# Mutating an antibody Fv against a Paenibacillus SLH domain-containing protein

Target, an SLH domain-containing protein from Paenibacillus: MNDPITREQLVVMLMRAADIPAGGETITFTDQGNISSWAREAVDALSGQGIILGDPDGSFQPQKAATRAEAAVTFVRTLEKVKLVQSDM

Starting Fv, numbered sequentially along each chain: VH: QVQLVQSGAEVKKPGASVKVSCKASGYTFTNYSISWVRQAPGQGLEWMGWIIPRYGLTSYNQKLQGRVTMTTDTSTSTAYMELRSLRSDDTAVYYCARENITGSMNFDYWGQGTLVTVSS VL: DIVMTQSPDSLAVSLGERATINCKSSQSLSFWLSPGNPLTWYQQKPGQPPKLLIYWASTRASGVPDRFSGSGSGTDFTLTISSLQAEDVAVYYCQSEYNFIPTFGQGTKLEIK

This is the structural model for those sequences.
Amino acid sequence: MNDPITREQLVVMLMRAADIPAGGETITFTDQGNISSWAREAVDALSGQGIILGDPDGSFQPQKAATRAEAAVTFVRTLEKVKLVQSDM
Amino acid sequence: QVQLVQSGAEVKKPGASVKVSCKASGYTFTNYSISWVRQAPGQGLEWMGWIIPRYGLTSYNQKLQGRVTMTTDTSTSTAYMELRSLRSDDTAVYYCARENITGSMNFDYWGQGTLVTVSS
Amino acid sequence: DIVMTQSPDSLAVSLGERATINCKSSQSLSFWLSPGNPLTWYQQKPGQPPKLLIYWASTRASGVPDRFSGSGSGTDFTLTISSLQAEDVAVYYCQSEYNFIPTFGQGTKLEIK
């Protein structure tokens, strides 16, 4: 049985891996209150840098889970995209 | 000067396996993902999977689940696609393609294609 | 599963006229970590591999003539050739990306009328 990884956990991992600075215009998601306090800085940093936009309905879904395999792909692919955003700054 | 050169055409019987190679040159191999895309005669493009050479991380088209394996040899800058348990509807031109670094998945350089014919 | 549907399946257009090819996804291509419109267009001539034309719905690849343009968002996308040239006879494919998985449309064959 695979232990799932939540969206907010993944975003914290991405912030740490890419050393994303705070700043920029953050997004206030429709479910902002559901974001765990320990993840809020990372969610704000990545949204402020335009790396995350959430789902089409304006939500972030911080507790939505992925398998470990899905999370590995998402992490690697998103980190590649983050490098492009940082090079444009 | 980016170039992807594929191995030659193959004729196979049903139930056999085929392994197509794709030698990359003109760029840093481990910085770009490689996809494999096939095209049956007179048909459209079908994505088979990709591999990230730096990590050996793969993703496969579910329709091919269990029959395809993608690998790389970074010392020779070569990608490989192996398709097992071949059927006649696997007859196609097989392409390797390099993933562009633009933030959206698109393939900027393609190999010349490898015709694989599966017939009894 | 994302399905990409192109229309029409084929068309014939007179030299110098406008050609329009549509591509529709079965759902929005917005992914929570992949914002924007990750829609790509390719040109494929007989006996050749596909050639990249447009990515990010509207950005022309290097060396692509400015008569080619892409537009659209959400689920509906369009490739336009503003003044058809003889060398534009080809099959055109759209390609989506969602959750890092690409999906091709079925192709649109463009011919000279």

Every structure and binding outcome described here was predicted by computer, not measured.

## Step 1: heavy-chain I52V

Heavy-chain I52V was predicted to impair binding severely. In CDR-H2, Ile52 had packed against Arg77 on a target helix. Valine is one carbon shorter and may not reach, but the variant had no reliable pose in which to check this.

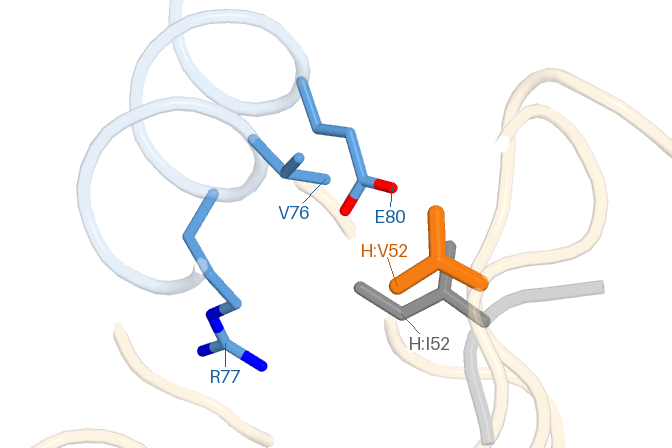
Heavy-chain I52V by target Val76, Arg77 and Glu80, with the old side chain gray, the new one orange and the target blue. These views use one predicted model apiece and draw its polar contacts as dashes; the text follows the consensus of the predictions, so the two can differ.

## Step 2: heavy-chain E99D / light-chain L33F

Heavy-chain E99D with light-chain L33F gave a large predicted loss. Glu99 in CDR-H3 had formed a salt bridge with target Arg77, while Leu33 in CDR-L1 lay against target Ile52 and Thr78. The shorter aspartate might strain the bridge, or phenylalanine might crowd its site. No dependable pose emerged, and neither mutation could be singled out.

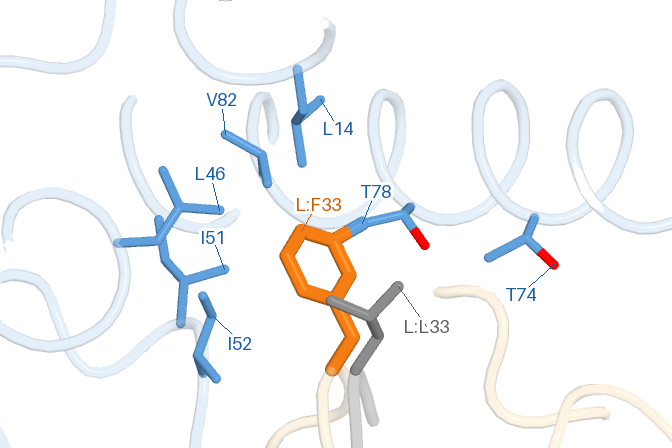
Light-chain L33F among target residues including Leu14, Ile52 and Thr78.

## Step 3: light-chain S30P

The modelled interaction got weaker with light-chain S30P. Ser30 had only grazed target Pro56, and the variant's pose was uncertain, so contacts offered little explanation. Proline restricts the backbone and may have distorted CDR-L1.

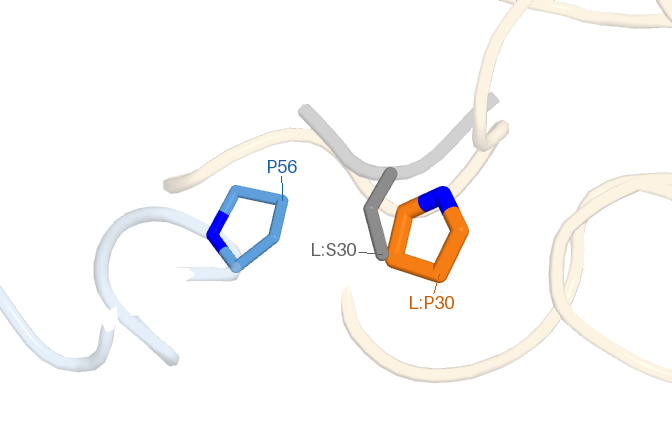
Light-chain S30P near target Pro56.

## Step 4: heavy-chain N106D

Heavy-chain N106D was predicted to improve binding, and this variant became the current lead. Neither residue at this CDR-H3 position touched the target consistently. Elsewhere, light-chain Leu33 gained packing against target Leu14, and light-chain Ser34 formed a backbone hydrogen bond with target Ile51. The added charge may have acted indirectly, by a route the contacts did not reveal.

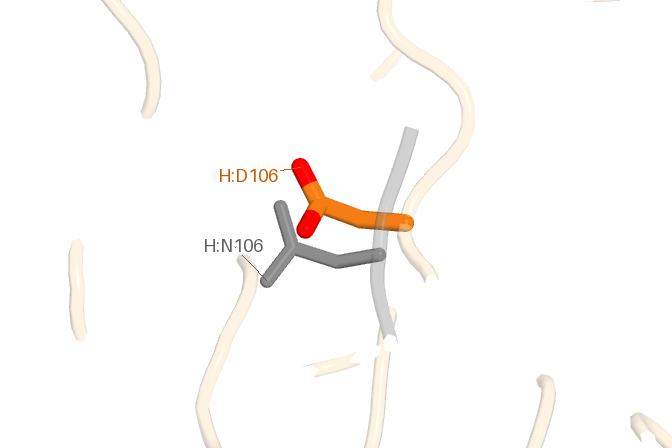
Heavy-chain N106D, with no target residue near enough to draw.

## Step 5: heavy-chain T102D / light-chain W32F

Combining heavy-chain T102D and light-chain W32F was predicted to be damaging. Position 102 only brushed target Leu84, before and after. Trp32 in CDR-L1 had nestled among target Arg7, Leu10, Val11, Ile52, Gly54 and Phe60, with a backbone hydrogen bond to Leu53.

Phe32 instead met target Ile52, Thr74 and Thr78 in a shifted pose, and heavy-chain Gly103 lost its backbone hydrogen bond to target Lys81. The smaller ring was the likelier cause, although it was not tested alone.

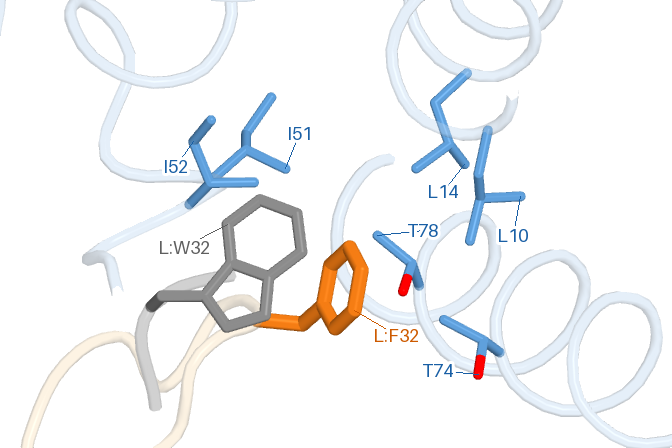
Light-chain W32F by target Ile52, Thr74 and Thr78, with the old binder overlaid on the new pose.

## Step 6: light-chain L33I

Light-chain L33I was expected to make a stronger binder and was carried forward. Isoleucine kept leucine's packing on target Ile52 and Thr78 but exchanged Leu14 for Ile51. Branching closer to the backbone, it may better fit this space between a target loop and helix.

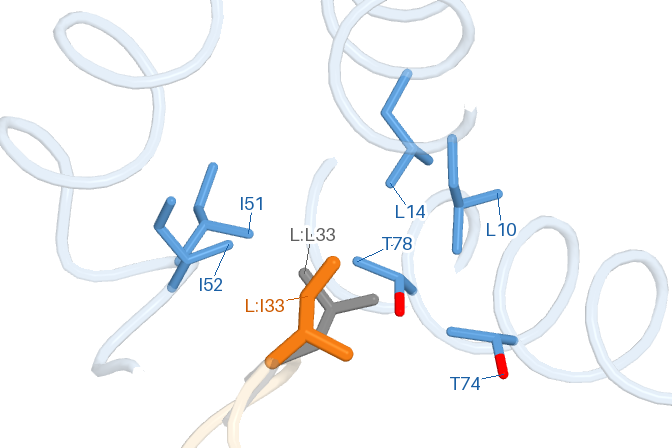
Light-chain L33I among target Leu14, Ile51, Ile52 and Thr78.

## Step 7: light-chain W32Y

A large predicted loss followed light-chain W32Y. In the current lead, Trp32 filled its pocket and made backbone hydrogen bonds to target Leu53 and Gly54. The variant could not be placed with confidence. Tyrosine is aromatic, but its single ring probably could not replace the broad indole surface.

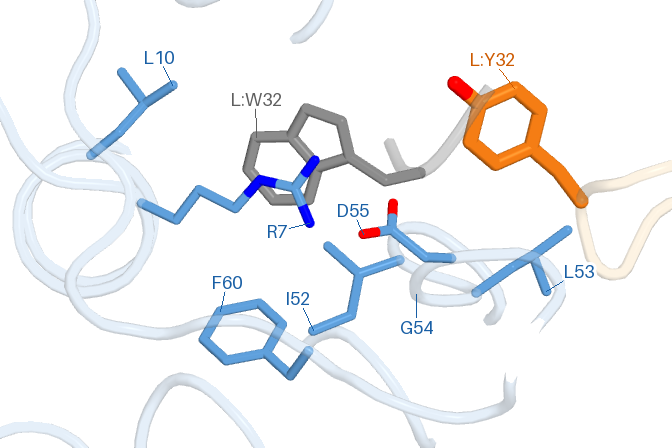
Light-chain W32Y overlaid on the earlier pose, near target Arg7, Leu10, Leu53 and Phe60.

## Step 8: light-chain W32I

Light-chain W32I was also expected to be a much weaker binder. It too lacked a reliable pose. Isoleucine is nonpolar but much smaller than tryptophan and not flat, suggesting that hydrophobicity alone could not satisfy the pocket around target Leu10 and Phe60.

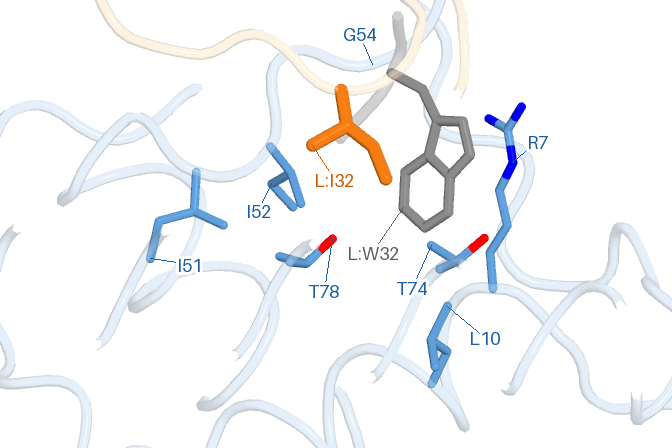
Light-chain W32I overlaid on the earlier pose, near target Arg7, Leu10 and Ile52.

## Step 9: heavy-chain I101K / light-chain P35A

With heavy-chain I101K and light-chain P35A, the modelled interaction got weaker. Ile101 in CDR-H3 had packed on target Leu84, which lysine hardly reached. Pro35 in CDR-L1 had rested on target Gly50, Ile51 and Leu53, whereas alanine retained only Leu53. Both mutations thinned the packing, so either could have been responsible.

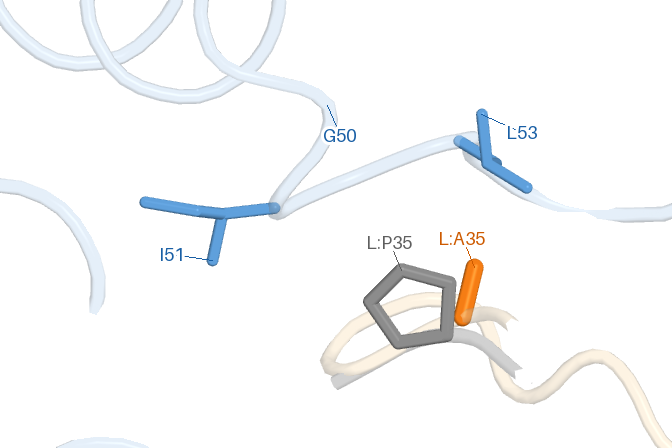
Light-chain P35A beside target Gly50, Ile51 and Leu53.

## Step 10: heavy-chain S33N/I101R

Heavy-chain S33N/I101R was predicted to be advantageous and joined the current lead. In CDR-H1, Ser33 had scarcely touched target Arg77, but the longer Asn33 hydrogen-bonded to target Glu80. Arg101 preserved isoleucine's packing on target Leu84, plausibly through its long hydrocarbon stem.

The predicted gain came despite heavy-chain Glu99 now lying near the similarly charged target Glu80. The new hydrogen bond may have helped, but the mutations were not tested separately.

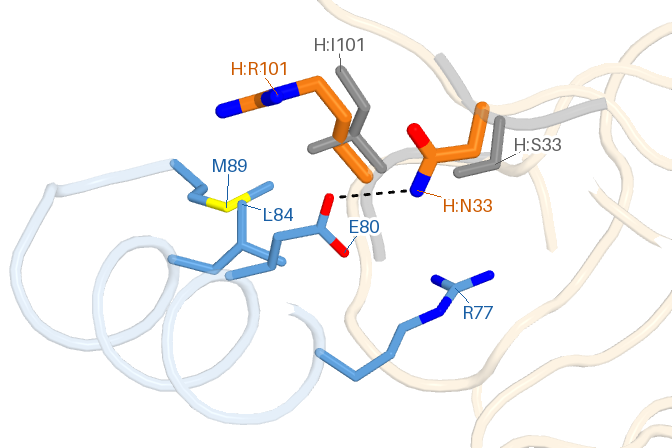
Heavy-chain S33N/I101R with target Arg77, Glu80, Leu84 and Met89.

## Step 11: light-chain I33L

Restoring leucine with light-chain I33L was predicted to be highly damaging. Ile33 had by now settled against target Ile52, Thr74 and Thr78. Leucine kept Thr78 but turned to Ile51, Lys81 and Val82, making backbone hydrogen bonds to Ile51 and Lys81.

Its neighbors paid a price: light-chain Trp32 and Ser34 lost their backbone bonds to target Gly54 and Ile51, respectively. Isoleucine apparently held CDR-L1 in better register with the target loop.

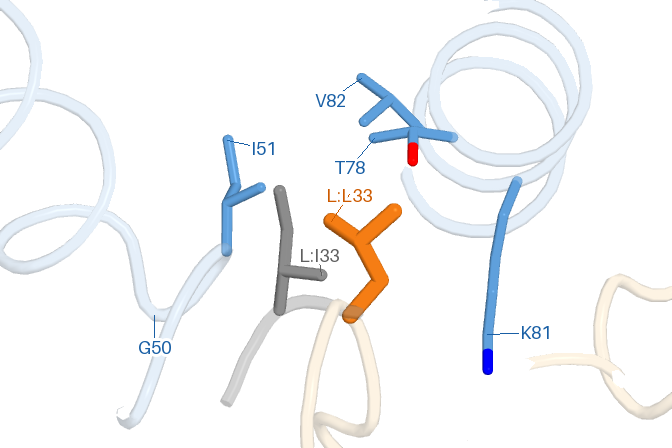
Light-chain I33L by target Ile51, Thr78, Lys81 and Val82, with the old binder overlaid on the new pose.

## Step 12: light-chain W32K

The modelled interaction became far weaker with light-chain W32K. Lysine left the tryptophan pocket and merely skimmed target Glu25 and Gly48. The pose moved, pulling light-chain Ile33 off target Ile52 and Thr78 and breaking the bond between heavy-chain Gly103 and target Lys81. A flexible, charged side chain presumably made a poor anchor for this largely nonpolar site.

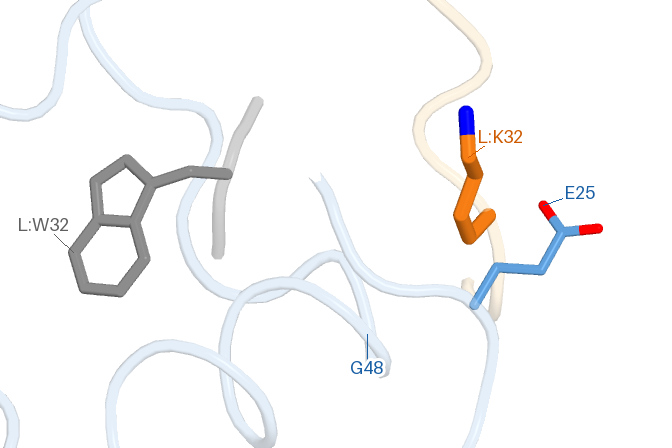
Light-chain W32K near target Glu25 and Gly48, with the old binder overlaid on the new pose.

## Step 13: light-chain P35F

Light-chain P35F was predicted to impair binding sharply. Proline had rested on target Leu53, while phenylalanine reached Ile51, Thr78, Lys81 and Val82. Meanwhile, light-chain Ile33 lost target Ile52, light-chain Ser34 lost its hydrogen bond to target Thr78, and heavy-chain Gly103 lost its bond to target Lys81. The bulky ring seemingly gained packing by displacing its neighbors, and losing proline's rigidity may have contributed.

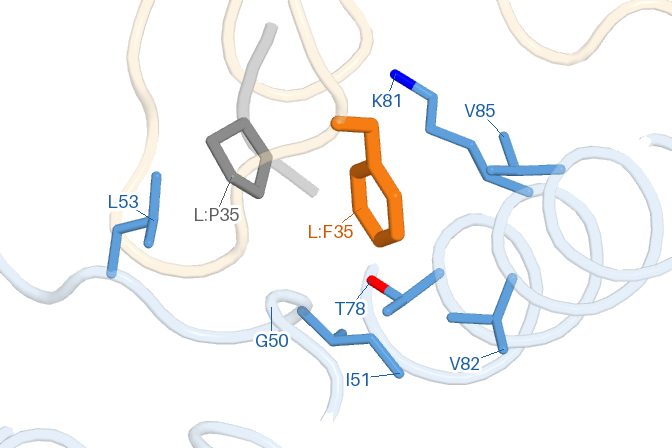
Light-chain P35F among target Ile51, Leu53, Thr78, Lys81 and Val82.

## Step 14: heavy-chain I52V

Tried again on the current lead, heavy-chain I52V produced another large predicted loss. Ile52 now made only glancing contact with target Val76, Arg77 and Glu80, yet valine still yielded no trustworthy pose. Direct contacts did not explain this; isoleucine may help shape CDR-H2.

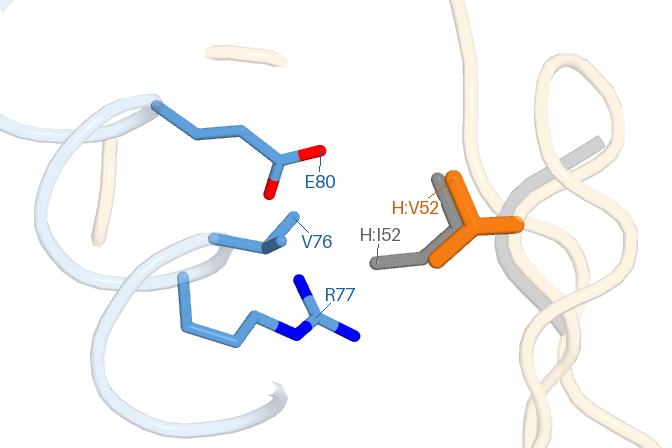
Heavy-chain I52V overlaid on the earlier pose, near target Val76, Arg77 and Glu80.

## Step 15: heavy-chain Y55N

Heavy-chain Y55N was expected to yield a far weaker binder. Tyr55 in CDR-H2 had covered target Val76. Small, polar asparagine would probably shield that nonpolar patch poorly, though the variant's pose was too uncertain to show it.

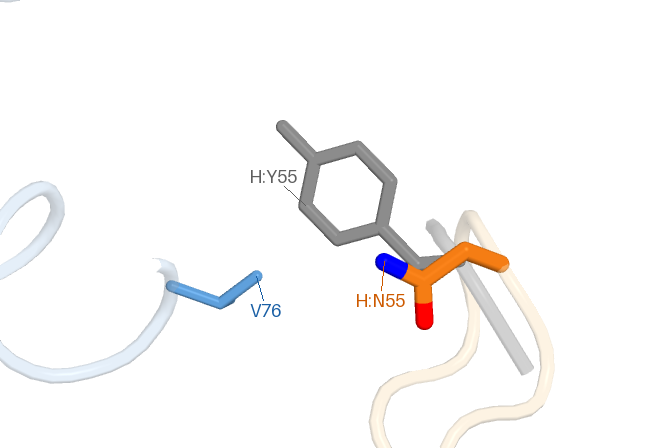
Heavy-chain Y55N overlaid on the earlier pose, near target Val76.

## Step 16: light-chain F100L

Light-chain F100L weakened the modelled interaction greatly. Phe100 in CDR-L3 had packed on target Val73, Thr74 and Arg77, whereas leucine met Glu70 and Val73 in a shifted pose. Heavy-chain Asn33, Trp50 and Tyr55 lost their contacts with target Glu80, Arg77 and Val76, respectively. The aromatic ring may have fixed the antibody's position along this helix.

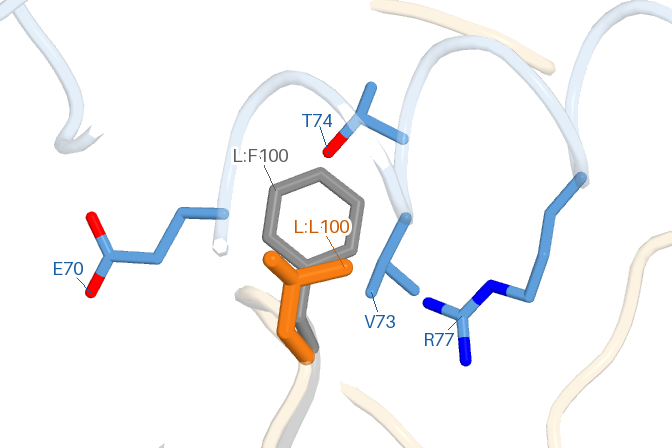
Light-chain F100L by target Glu70, Val73, Thr74 and Arg77, with the old binder overlaid on the new pose.

## The final design

The best design came from step 10 and carried heavy-chain S33N/I101R/N106D and light-chain L33I. It was expected to be a much stronger binder than the starting Fv, and its interface was modelled with confidence.

Final sequence: VH: QVQLVQSGAEVKKPGASVKVSCKASGYTFTNYNISWVRQAPGQGLEWMGWIIPRYGLTSYNQKLQGRVTMTTDTSTSTAYMELRSLRSDDTAVYYCARENRTGSMDFDYWGQGTLVTVSS VL: DIVMTQSPDSLAVSLGERATINCKSSQSLSFWISPGNPLTWYQQKPGQPPKLLIYWASTRASGVPDRFSGSGSGTDFTLTISSLQAEDVAVYYCQSEYNFIPTFGQGTKLEIK

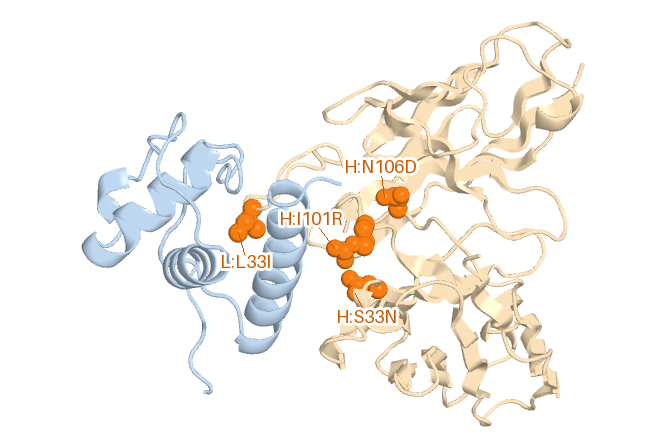
The final complex, with the target pale blue, the binder pale orange and side chains that differ from the start shown as orange spheres.

## What this target wants from a binder

The predictions favor tryptophan at light-chain 32, filling the pocket around target Arg7, Leu10, Val11, Ile52 and Phe60. Beside it, they favor light-chain Ile33, Ser34 and compact Pro35, which pair CDR-L1 with the target loop from Ile51 to Gly54.

Along the helix from target Val73 to Leu84, they favor aromatic side chains at light-chain 100 and heavy-chain 55, with isoleucine at heavy-chain 52. Heavy-chain Trp50 and Leu57 added packing but were never varied. The best model also had salt bridges from heavy-chain Glu99 to target Arg77 and from light-chain Glu97 to target Lys81, which the backbone of heavy-chain Gly103 contacted too. Heavy-chain Asn33, bonding to target Glu80, and Arg101, covering target Leu84, were favored as a pair, while heavy-chain Asp106 was favored without steady contact.

The predictions argue against shrinking the aromatic anchors or heavy-chain Ile52, placing proline at light-chain 30, and adding bulk at light-chain 35. New contacts were a poor trade when they cost the hydrogen bonds around CDR-L1.